Mutations in a minibinder directed at a nuclear transport factor 2 family protein

A tryptophan, the only one in the target, lay in the modelled binding site among hydrophobic strand residues and glycine-containing loops. The target was a nuclear transport factor 2 family protein from Actinomycetes, and the binder was a 63-residue minibinder. All structures and binding effects described here, however plausible, were computed rather than measured.

Target sequence: MPAPDQLRDVVATYIASVTAGDVDTIVGLYADDATLEDPYGGSVRRGREEIATHYSGMAGMKLEAELVTVRAVADTAAFQLDVRMHAGSRVTTISSIDVMTFDEQGRITAMRAYWGNDDVAVSDDPAGA

Starting binder sequence: MKKKEIGKSDNWTAYLVEELPSEKGYIQYDIEYKIDDSEGFLAMATPKENRKKSVNKFLKKLD

The predicted pose of the binder on its target:
Amino acid sequence: MPAPDQLRDVVATYIASVTAGDVDTIVGLYADDATLEDPYGGSVRRGREEIATHYSGMAGMKLEAELVTVRAVADTAAFQLDVRMHAGSRVTTISSIDVMTFDEQGRITAMRAYWGNDDVAVSDDPAGA
Amino acid sequence: MKKKEIGKSDNWTAYLVEELPSEKGYIQYDIEYKIDDSEGFLAMATPKENRKKSVNKFLKKLD
Repeated sequence: MPAPDQLRDVVATYIASVTAGDVDTIVGLYADDATLEDPYGGSVRRGREEIATHYSGMAGMKLEAELVTVRAVADTAAFQLDVRMHAGSRVTTISSIDVMTFDEQGRITAMRAYWGNDDVAVSDDPAGA
Repeated sequence: MKKKEIGKSDNWTAYLVEELPSEKGYIQYDIEYKIDDSEGFLAMATPKENRKKSVNKFLKKLD
């Protein structure tokens, strides 16, 4: 089983890759038969191909991900992040708590992103330019 | 393509792109929205009976 520091490193890579729109790196973090549920309660994507489609959609947007806090225990990392999606003069911010489980090779086997309408805000984009 | 306009204002337009059933009586709805000339996308899940309220709550945030 990977050490907690290794799991935290995967989370950091995930966050940076979401901001970069680096779909290939993100998908490479997942096991071949992994699941993705984002948001929790939505449709579950299974396998790298469906997971790639999800992140390709995100990569088409102007967004940043910011890691707020992370915990790694046993085979699991739970972390809070803010995703800011820019559109015109506005920014949509999603505040999510994500949970990743990992296999012995340190690949993500399941990802669940916990957020709903109450965790979404739309505001004026201070960087506007 | 089942894209349906669900709201509009001077500087934004929003479309319901897809609805998918999910576990536990939830429904996922996908919204594309344009603000000025830029696009945003949001996939959200809610109990099926709350779908209309959930969509309207999001659209209100665009105002």

In the starting model, binder strands 2 and 3 met the target loop from Gly41 to Ser43, and strand 4 covered target Ile94 and Trp115. The binder's C-terminal helix ran along target Asn117, Val120 and Val122. Each mutant was made from, and compared with, the best design so far, termed the reference.

(1) Q28A shortened a strand 3 glutamine that rested against target Gly42 and hydrogen-bonded to the backbone of target Ser43. The mutant greatly underperformed in silico and was discarded. Alanine still reached the glycine but made no hydrogen bond, suggesting that this loop's backbone needed a polar partner as well as close contact.

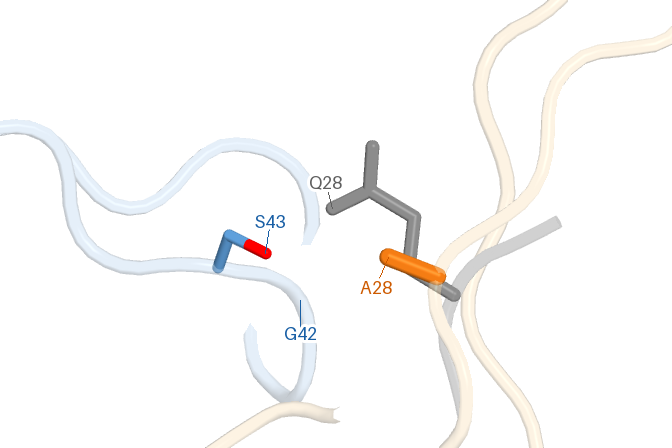
Q28A is shown beside target Gly42 and Ser43, with the old side chain gray, the new one orange and target residues blue. Here and below, any dashes link polar atoms that lie close in one sampled model; a bond that most other predictions lack is treated as absent in the text.

(2) F41L replaced a strand 4 phenylalanine that only grazed target Met61 and Met85. Predicted binding was essentially unchanged, and the reference was kept. Leucine made the same marginal contacts, so the aromatic ring appeared dispensable.

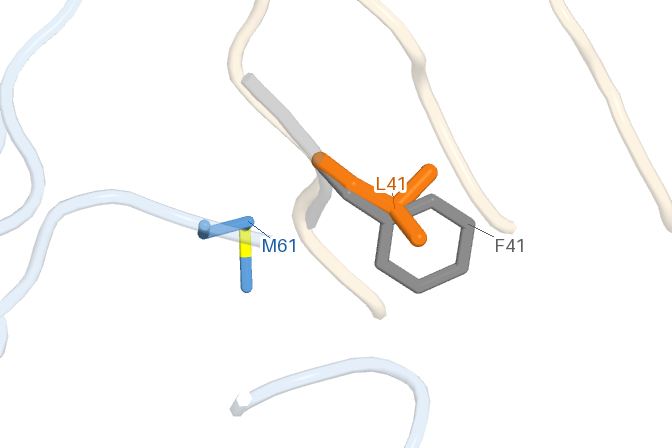
F41L is shown beside target Met61.

(3) A43E put an acidic side chain on strand 4, where alanine had lightly touched target Pro39 and Trp115. The mutant performed on a par with the reference in silico and was not adopted. The glutamate formed a salt bridge with target Arg45, but among other shifts, binder Leu42 exchanged target Trp115 for Met85. Those shifts, or the cost of stripping water from the charges, may have offset the new ion pair.

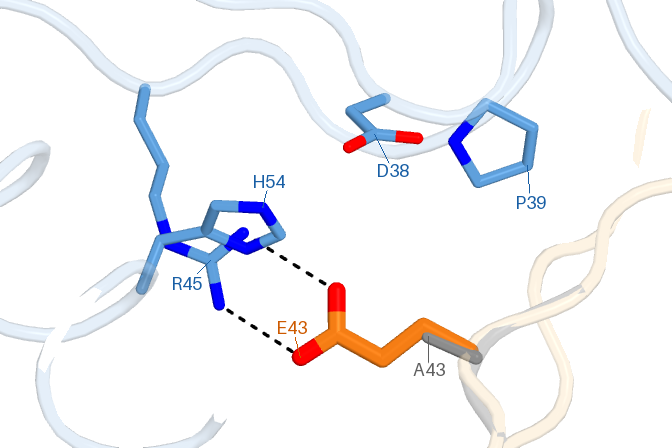
A43E is shown with target Asp38, Pro39, Arg45 and His54.

(4) Y33M+A45L+L62D altered strand 3, strand 4 and the helix. Binder Tyr33 had hydrogen-bonded to target Thr92, binder Ala45 had sat against target Gly41, and binder Leu62 had touched target Val122 while its backbone bonded to target Arg90. By the model, the mutant was far less likely to bind, and it was rejected. It could not be placed reliably on the target. A lost hydroxyl, crowding at the glycine and a charge beside the valine were all possible causes, but they could not be separated.

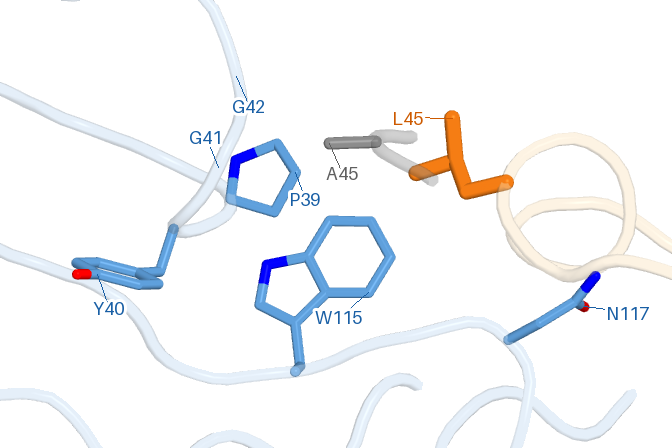
A45L is shown with target Pro39 to Gly42, Trp115 and Asn117, with the mutant superimposed on the reference pose.

(5) I27T changed a strand 3 isoleucine that had no consistent contact with the target. The result was a predicted loss, and isoleucine was retained. Threonine also stayed clear of the target, while binder Leu42 gained contact with target Val120. The contacts did not explain the loss; poorer packing within the binder was one possibility.

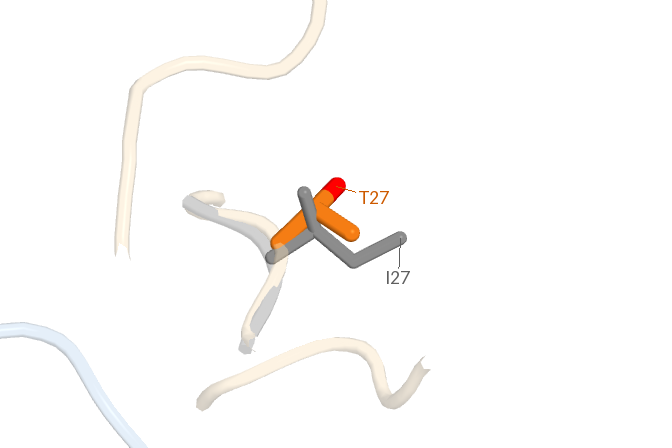
I27T is shown alone, with no target residue near enough to draw.

(6) L42A+F58L+K61H affected strand 4 and the helix. Binder Leu42 had covered target Ile94 and Trp115, and binder Phe58 had leaned on target Val120. Binder Lys61 had lain across target Val120 and Val122, hydrogen-bonding to the target backbone at Asn117 and Val120 and, through its own backbone, to target Arg90. The combination was expected to reduce affinity sharply and was dropped. No dependable bound structure emerged. The smaller side chains may have left the hydrophobic surface poorly covered, although none could be blamed individually.

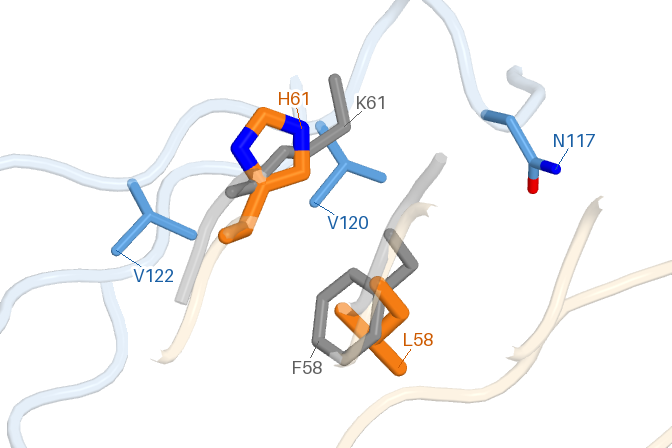
K61H and F58L are shown with target Asn117, Val120 and Val122.

(7) F41V placed valine on strand 4, where phenylalanine had brushed target Met61 and Met85. This mutant underperformed in silico and was set aside. The faint contacts persisted and binder Leu42 gained target Val120, offering no clear explanation. Since leucine had been tolerated, the shorter, beta-branched valine may have filled the local space less well.

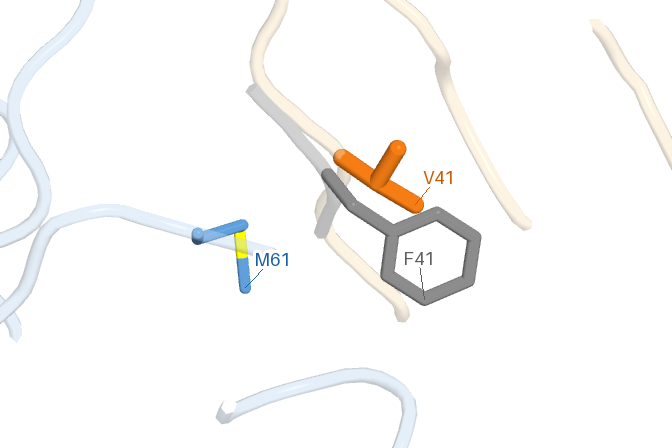
F41V is shown beside target Met61.

(8) L62I exchanged the helix leucine for its isomer. The leucine had contacted target Val122, with a backbone hydrogen bond to target Arg90. The model rated the mutant less likely to bind, so leucine stayed. Isoleucine preserved both interactions, while binder Asp63 lost its backbone bond to target Arg90 and binder Lys61 gained a bond to target Asn117. Beta-branching, generally less favorable in helices, may have disturbed the end of this one.

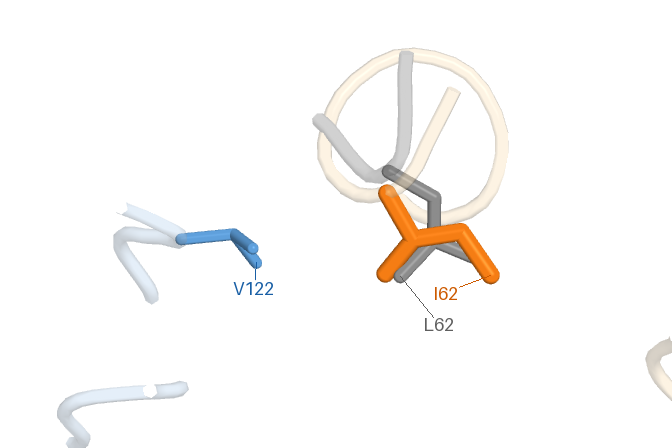
L62I is shown beside target Val122.

(9) E39P replaced a glutamate near the start of strand 4 that had skimmed target His86 and Ala87. The mutant outperformed the starting design in silico and became the reference. Proline settled against target Met61, although binder Gln28 lost contact with target Gly42. The nonpolar ring probably suited the methionine, and its rigidity may also have steadied the adjacent binder turn.

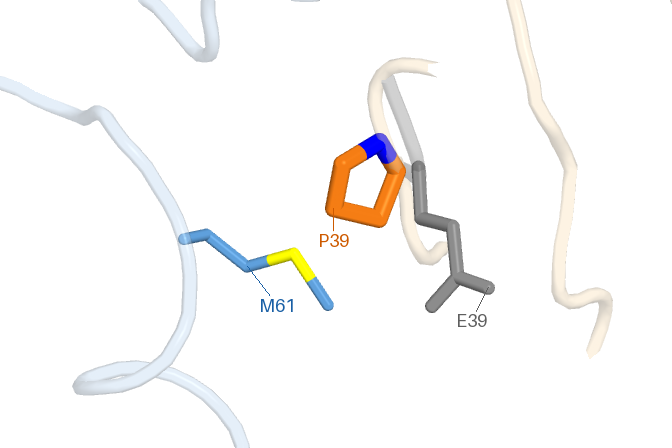
E39P is shown beside target Met61.

(10) I35L moved the branch point of a strand 3 side chain that had nestled against target Ala87 and Arg90. A large predicted loss followed, and the reference stood. Leucine touched the arginine but no longer the alanine. Binder Asp36 also lost its hydrogen bond to the backbone of target Ser89, and binder Leu62 parted from target Val122. The fit against this target turn apparently depended on shape as well as hydrophobicity.

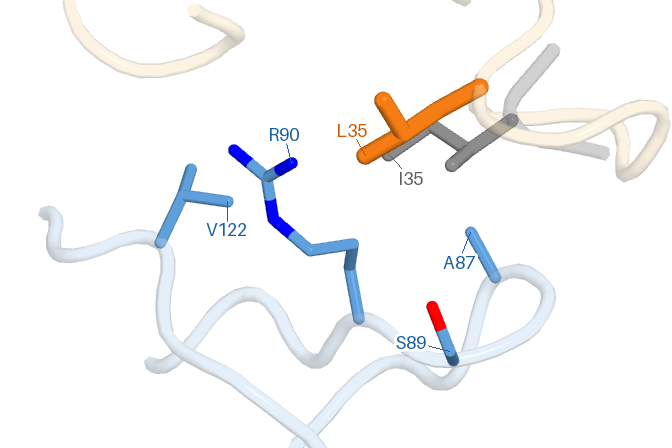
I35L is shown with target Ala87, Ser89, Arg90 and Val122.

(11) L20K+G40L+A43S changed strands 2 and 4. Binder Leu20 had rested on target Ser43, whereas binder Gly40 had scarcely reached target Met61 and Met85, and binder Ala43 had grazed target Pro39 and Trp115. The combination was expected to enhance affinity and was carried forward alongside E39P. Binder Leu40 now lay against target Met61, Met85 and Ala87, while the new lysine and serine made only glancing contacts. Elsewhere, binder Glu23 gained target Val44, binder Lys61 pressed against target Asn117, and binder Asp63 lost its bond to target Arg90. Burial of the methionine patch was a plausible explanation, but G40L was not tested alone.

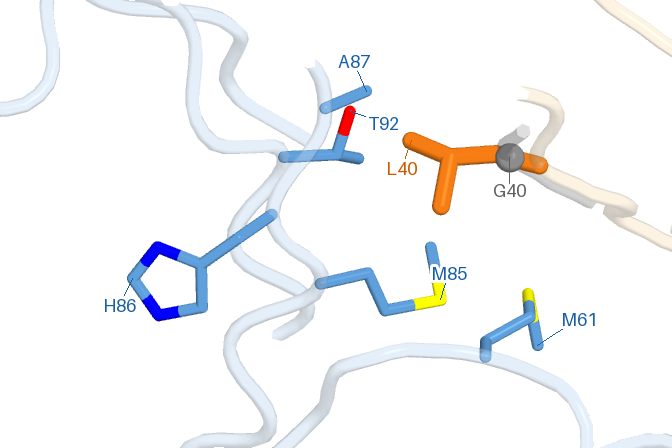
G40L is shown with target Met61, Met85, His86, Ala87 and Thr92.

(12) E5L+F41M+S54D spanned strand 1, strand 4 and the helix. Binder Glu5 had no lasting target contact, binder Phe41 had skirted target Met61 and Met85, and binder Ser54 had hydrogen-bonded to target Asn117 through both backbone and side chain. Neither gain nor loss was predicted, and the mutations were not kept. Aspartate preserved those bonds and fitted more closely against the asparagine, apparently standing in for serine. The new leucine remained off the interface, and the new methionine only brushed target Met61.

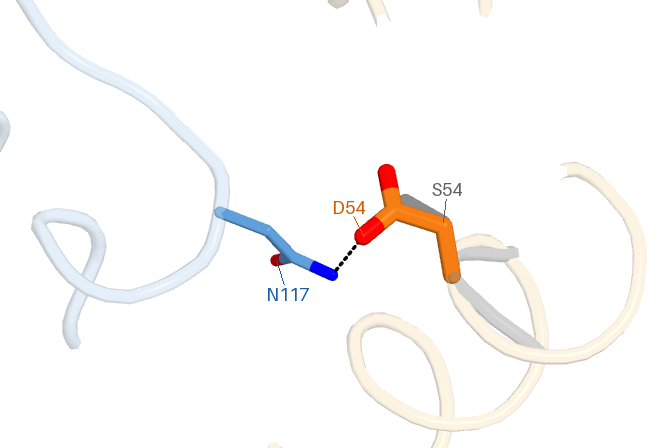
S54D is shown beside target Asn117.

(13) E23Q+A45S+F58H modified a loop, strand 4 and the helix. Binder Glu23 had touched target Val44 and formed a salt bridge with target Arg46, while binder Ala45 and Phe58 had met target Gly41 and Val120, respectively. The mutant underperformed severely in silico and was discarded. Glutamine shifted to hydrogen-bond with target Glu37 and the backbone of target Gly42. Serine and histidine kept the old contacts and added bonds to the backbone of target Tyr40 and to target Asn117, respectively. However, the salt bridge was gone, binder Lys24 lost its ion pair with target Glu37 and its packing against target Tyr40, and binder Tyr33 lost its bond to target Thr92. The new hydrogen bonds seemingly could not compensate, though no single mutation was shown to be responsible.

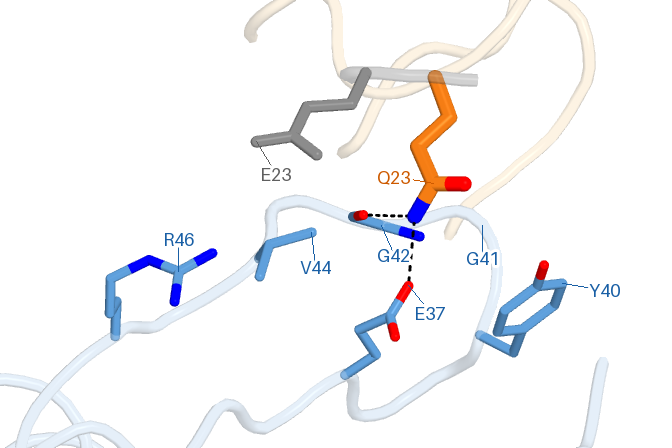
E23Q is shown with target Glu37, Tyr40, Gly41, Gly42, Val44 and Arg46.

(14) F41M alone replaced the strand 4 phenylalanine at the fringe of target Met61 and Met85. By the model, binding was about as likely as before, and the reference was unchanged. Methionine touched both residues just as lightly, and binder Leu42 gained target Val120. Together with the leucine and valine results, this suggested that a nonpolar side chain longer than valine sufficed.

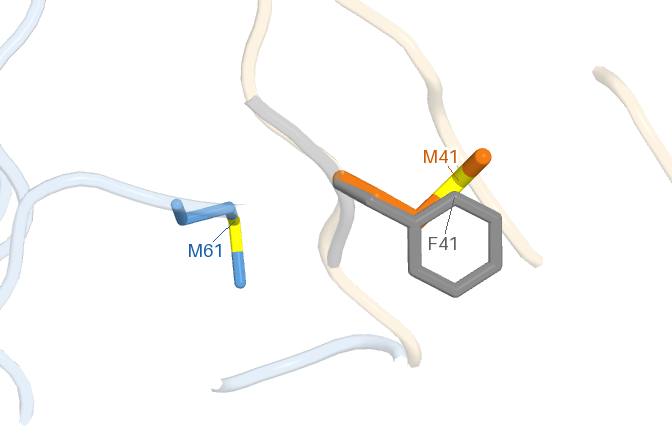
F41M is shown beside target Met61.

(15) E23D+I35D+T46S shortened the loop glutamate that had engaged target Val44 and Arg46, and replaced the strand 3 isoleucine lying against target Ala87 and Arg90. Binder Thr46, on strand 4, had no regular target partner. The predicted loss was large, and the mutant was rejected. None of the new residues held a stable target contact. Binder Tyr33 left target Thr92 for Ala87 and Arg90, and binder Asp36 lost contacts with target Gly88 and Ser89. Reduced reach at binder position 23 and a charge at position 35 could each have contributed.

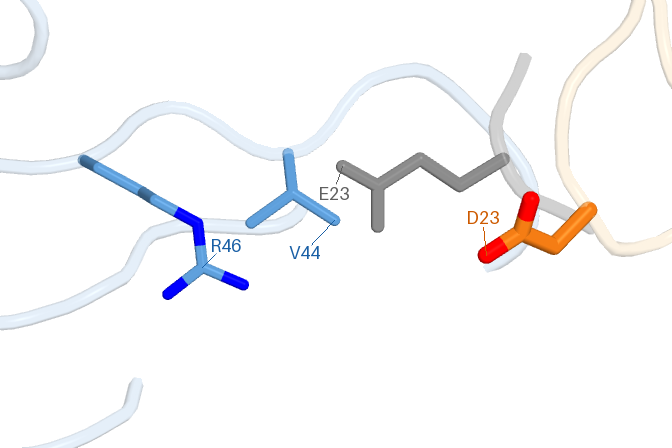
E23D is shown with target Val44 and Arg46.

(16) Y33F removed the hydroxyl through which the strand 3 tyrosine had bonded to target Thr92. This mutation was expected to reduce affinity greatly and was not retained. Phenylalanine made no persistent target contact. Binder Leu40 traded target Met61 and Ala87 for Thr92, and binder Leu42 traded target Ile94 for Met85. The hydrogen bond therefore probably helped to align the neighboring hydrophobic contacts.

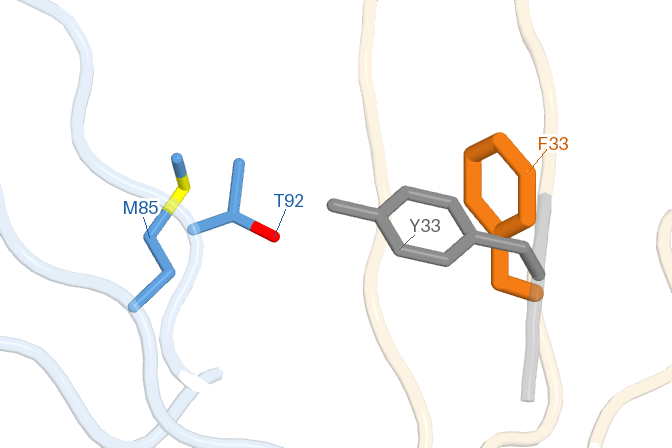
Y33F is shown with target Met85 and Thr92.

(17) I35V trimmed one carbon from the strand 3 isoleucine that contacted target Ala87 and Arg90. The mutant was less likely to bind, by the model, and isoleucine was kept. Valine maintained both contacts, and binder Tyr33 gained packing against target Thr92. The loss was milder than with leucine, suggesting that beta-branching preserved the fit while isoleucine's extra carbon filled the space more completely.

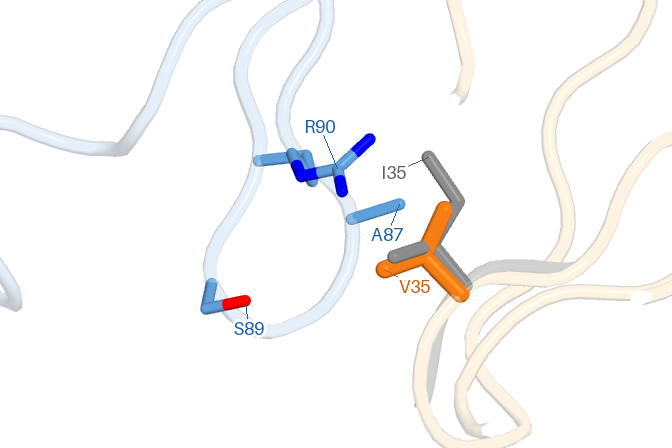
I35V is shown with target Ala87, Ser89 and Arg90.

The best design overall was mutant 11, which carried L20K+E39P+G40L+A43S and far outperformed the starting design in silico. Its interface was predicted with confidence.

Final binder sequence: MKKKEIGKSDNWTAYLVEEKPSEKGYIQYDIEYKIDDSPLFLSMATPKENRKKSVNKFLKKLD

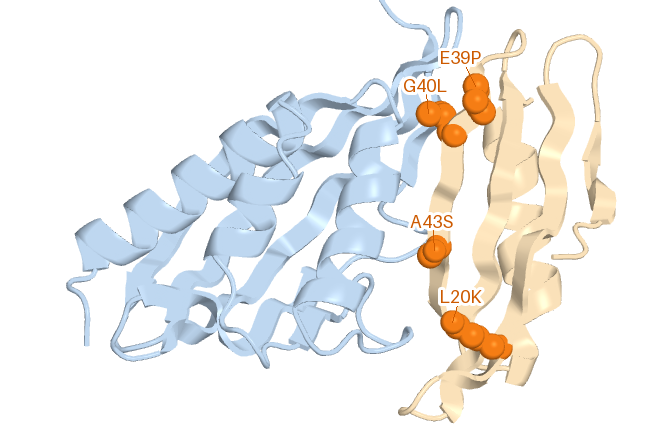
The final complex is shown with the target pale blue, the binder pale orange and the side chains that differ from the start as orange spheres.

Taken together, the predictions favored closely fitted nonpolar side chains held in place by specific hydrogen bonds. Single mutations gave the clearest evidence, supporting binder Gln28 at the backbone of target Ser43, the hydroxyl of binder Tyr33 at target Thr92, and binder Ile35 against target Ala87 and Arg90. They also favored binder Pro39 on target Met61, and leucine over isoleucine at binder position 62, beside target Val122.

Support for the other positions came only from combined mutations and modelled contacts. These favored binder Leu40 on target Met61 and Met85, binder Leu42 on target Ile94 and Trp115, and binder Phe58 and Lys61 around target Val120. They also favored a small residue at binder position 45, opposite target Gly41, and charge pairing of binder Glu23 and Lys24 with target Arg46 and Glu37, respectively.

The predictions disfavored removing the polar groups at binder positions 28 and 33, reshaping binder Ile35, and placing threonine at binder position 27 or valine at 41, even though those last sites had little or no target contact. An added salt bridge or hydrogen bond did not guarantee a predicted gain when existing contacts were lost in exchange.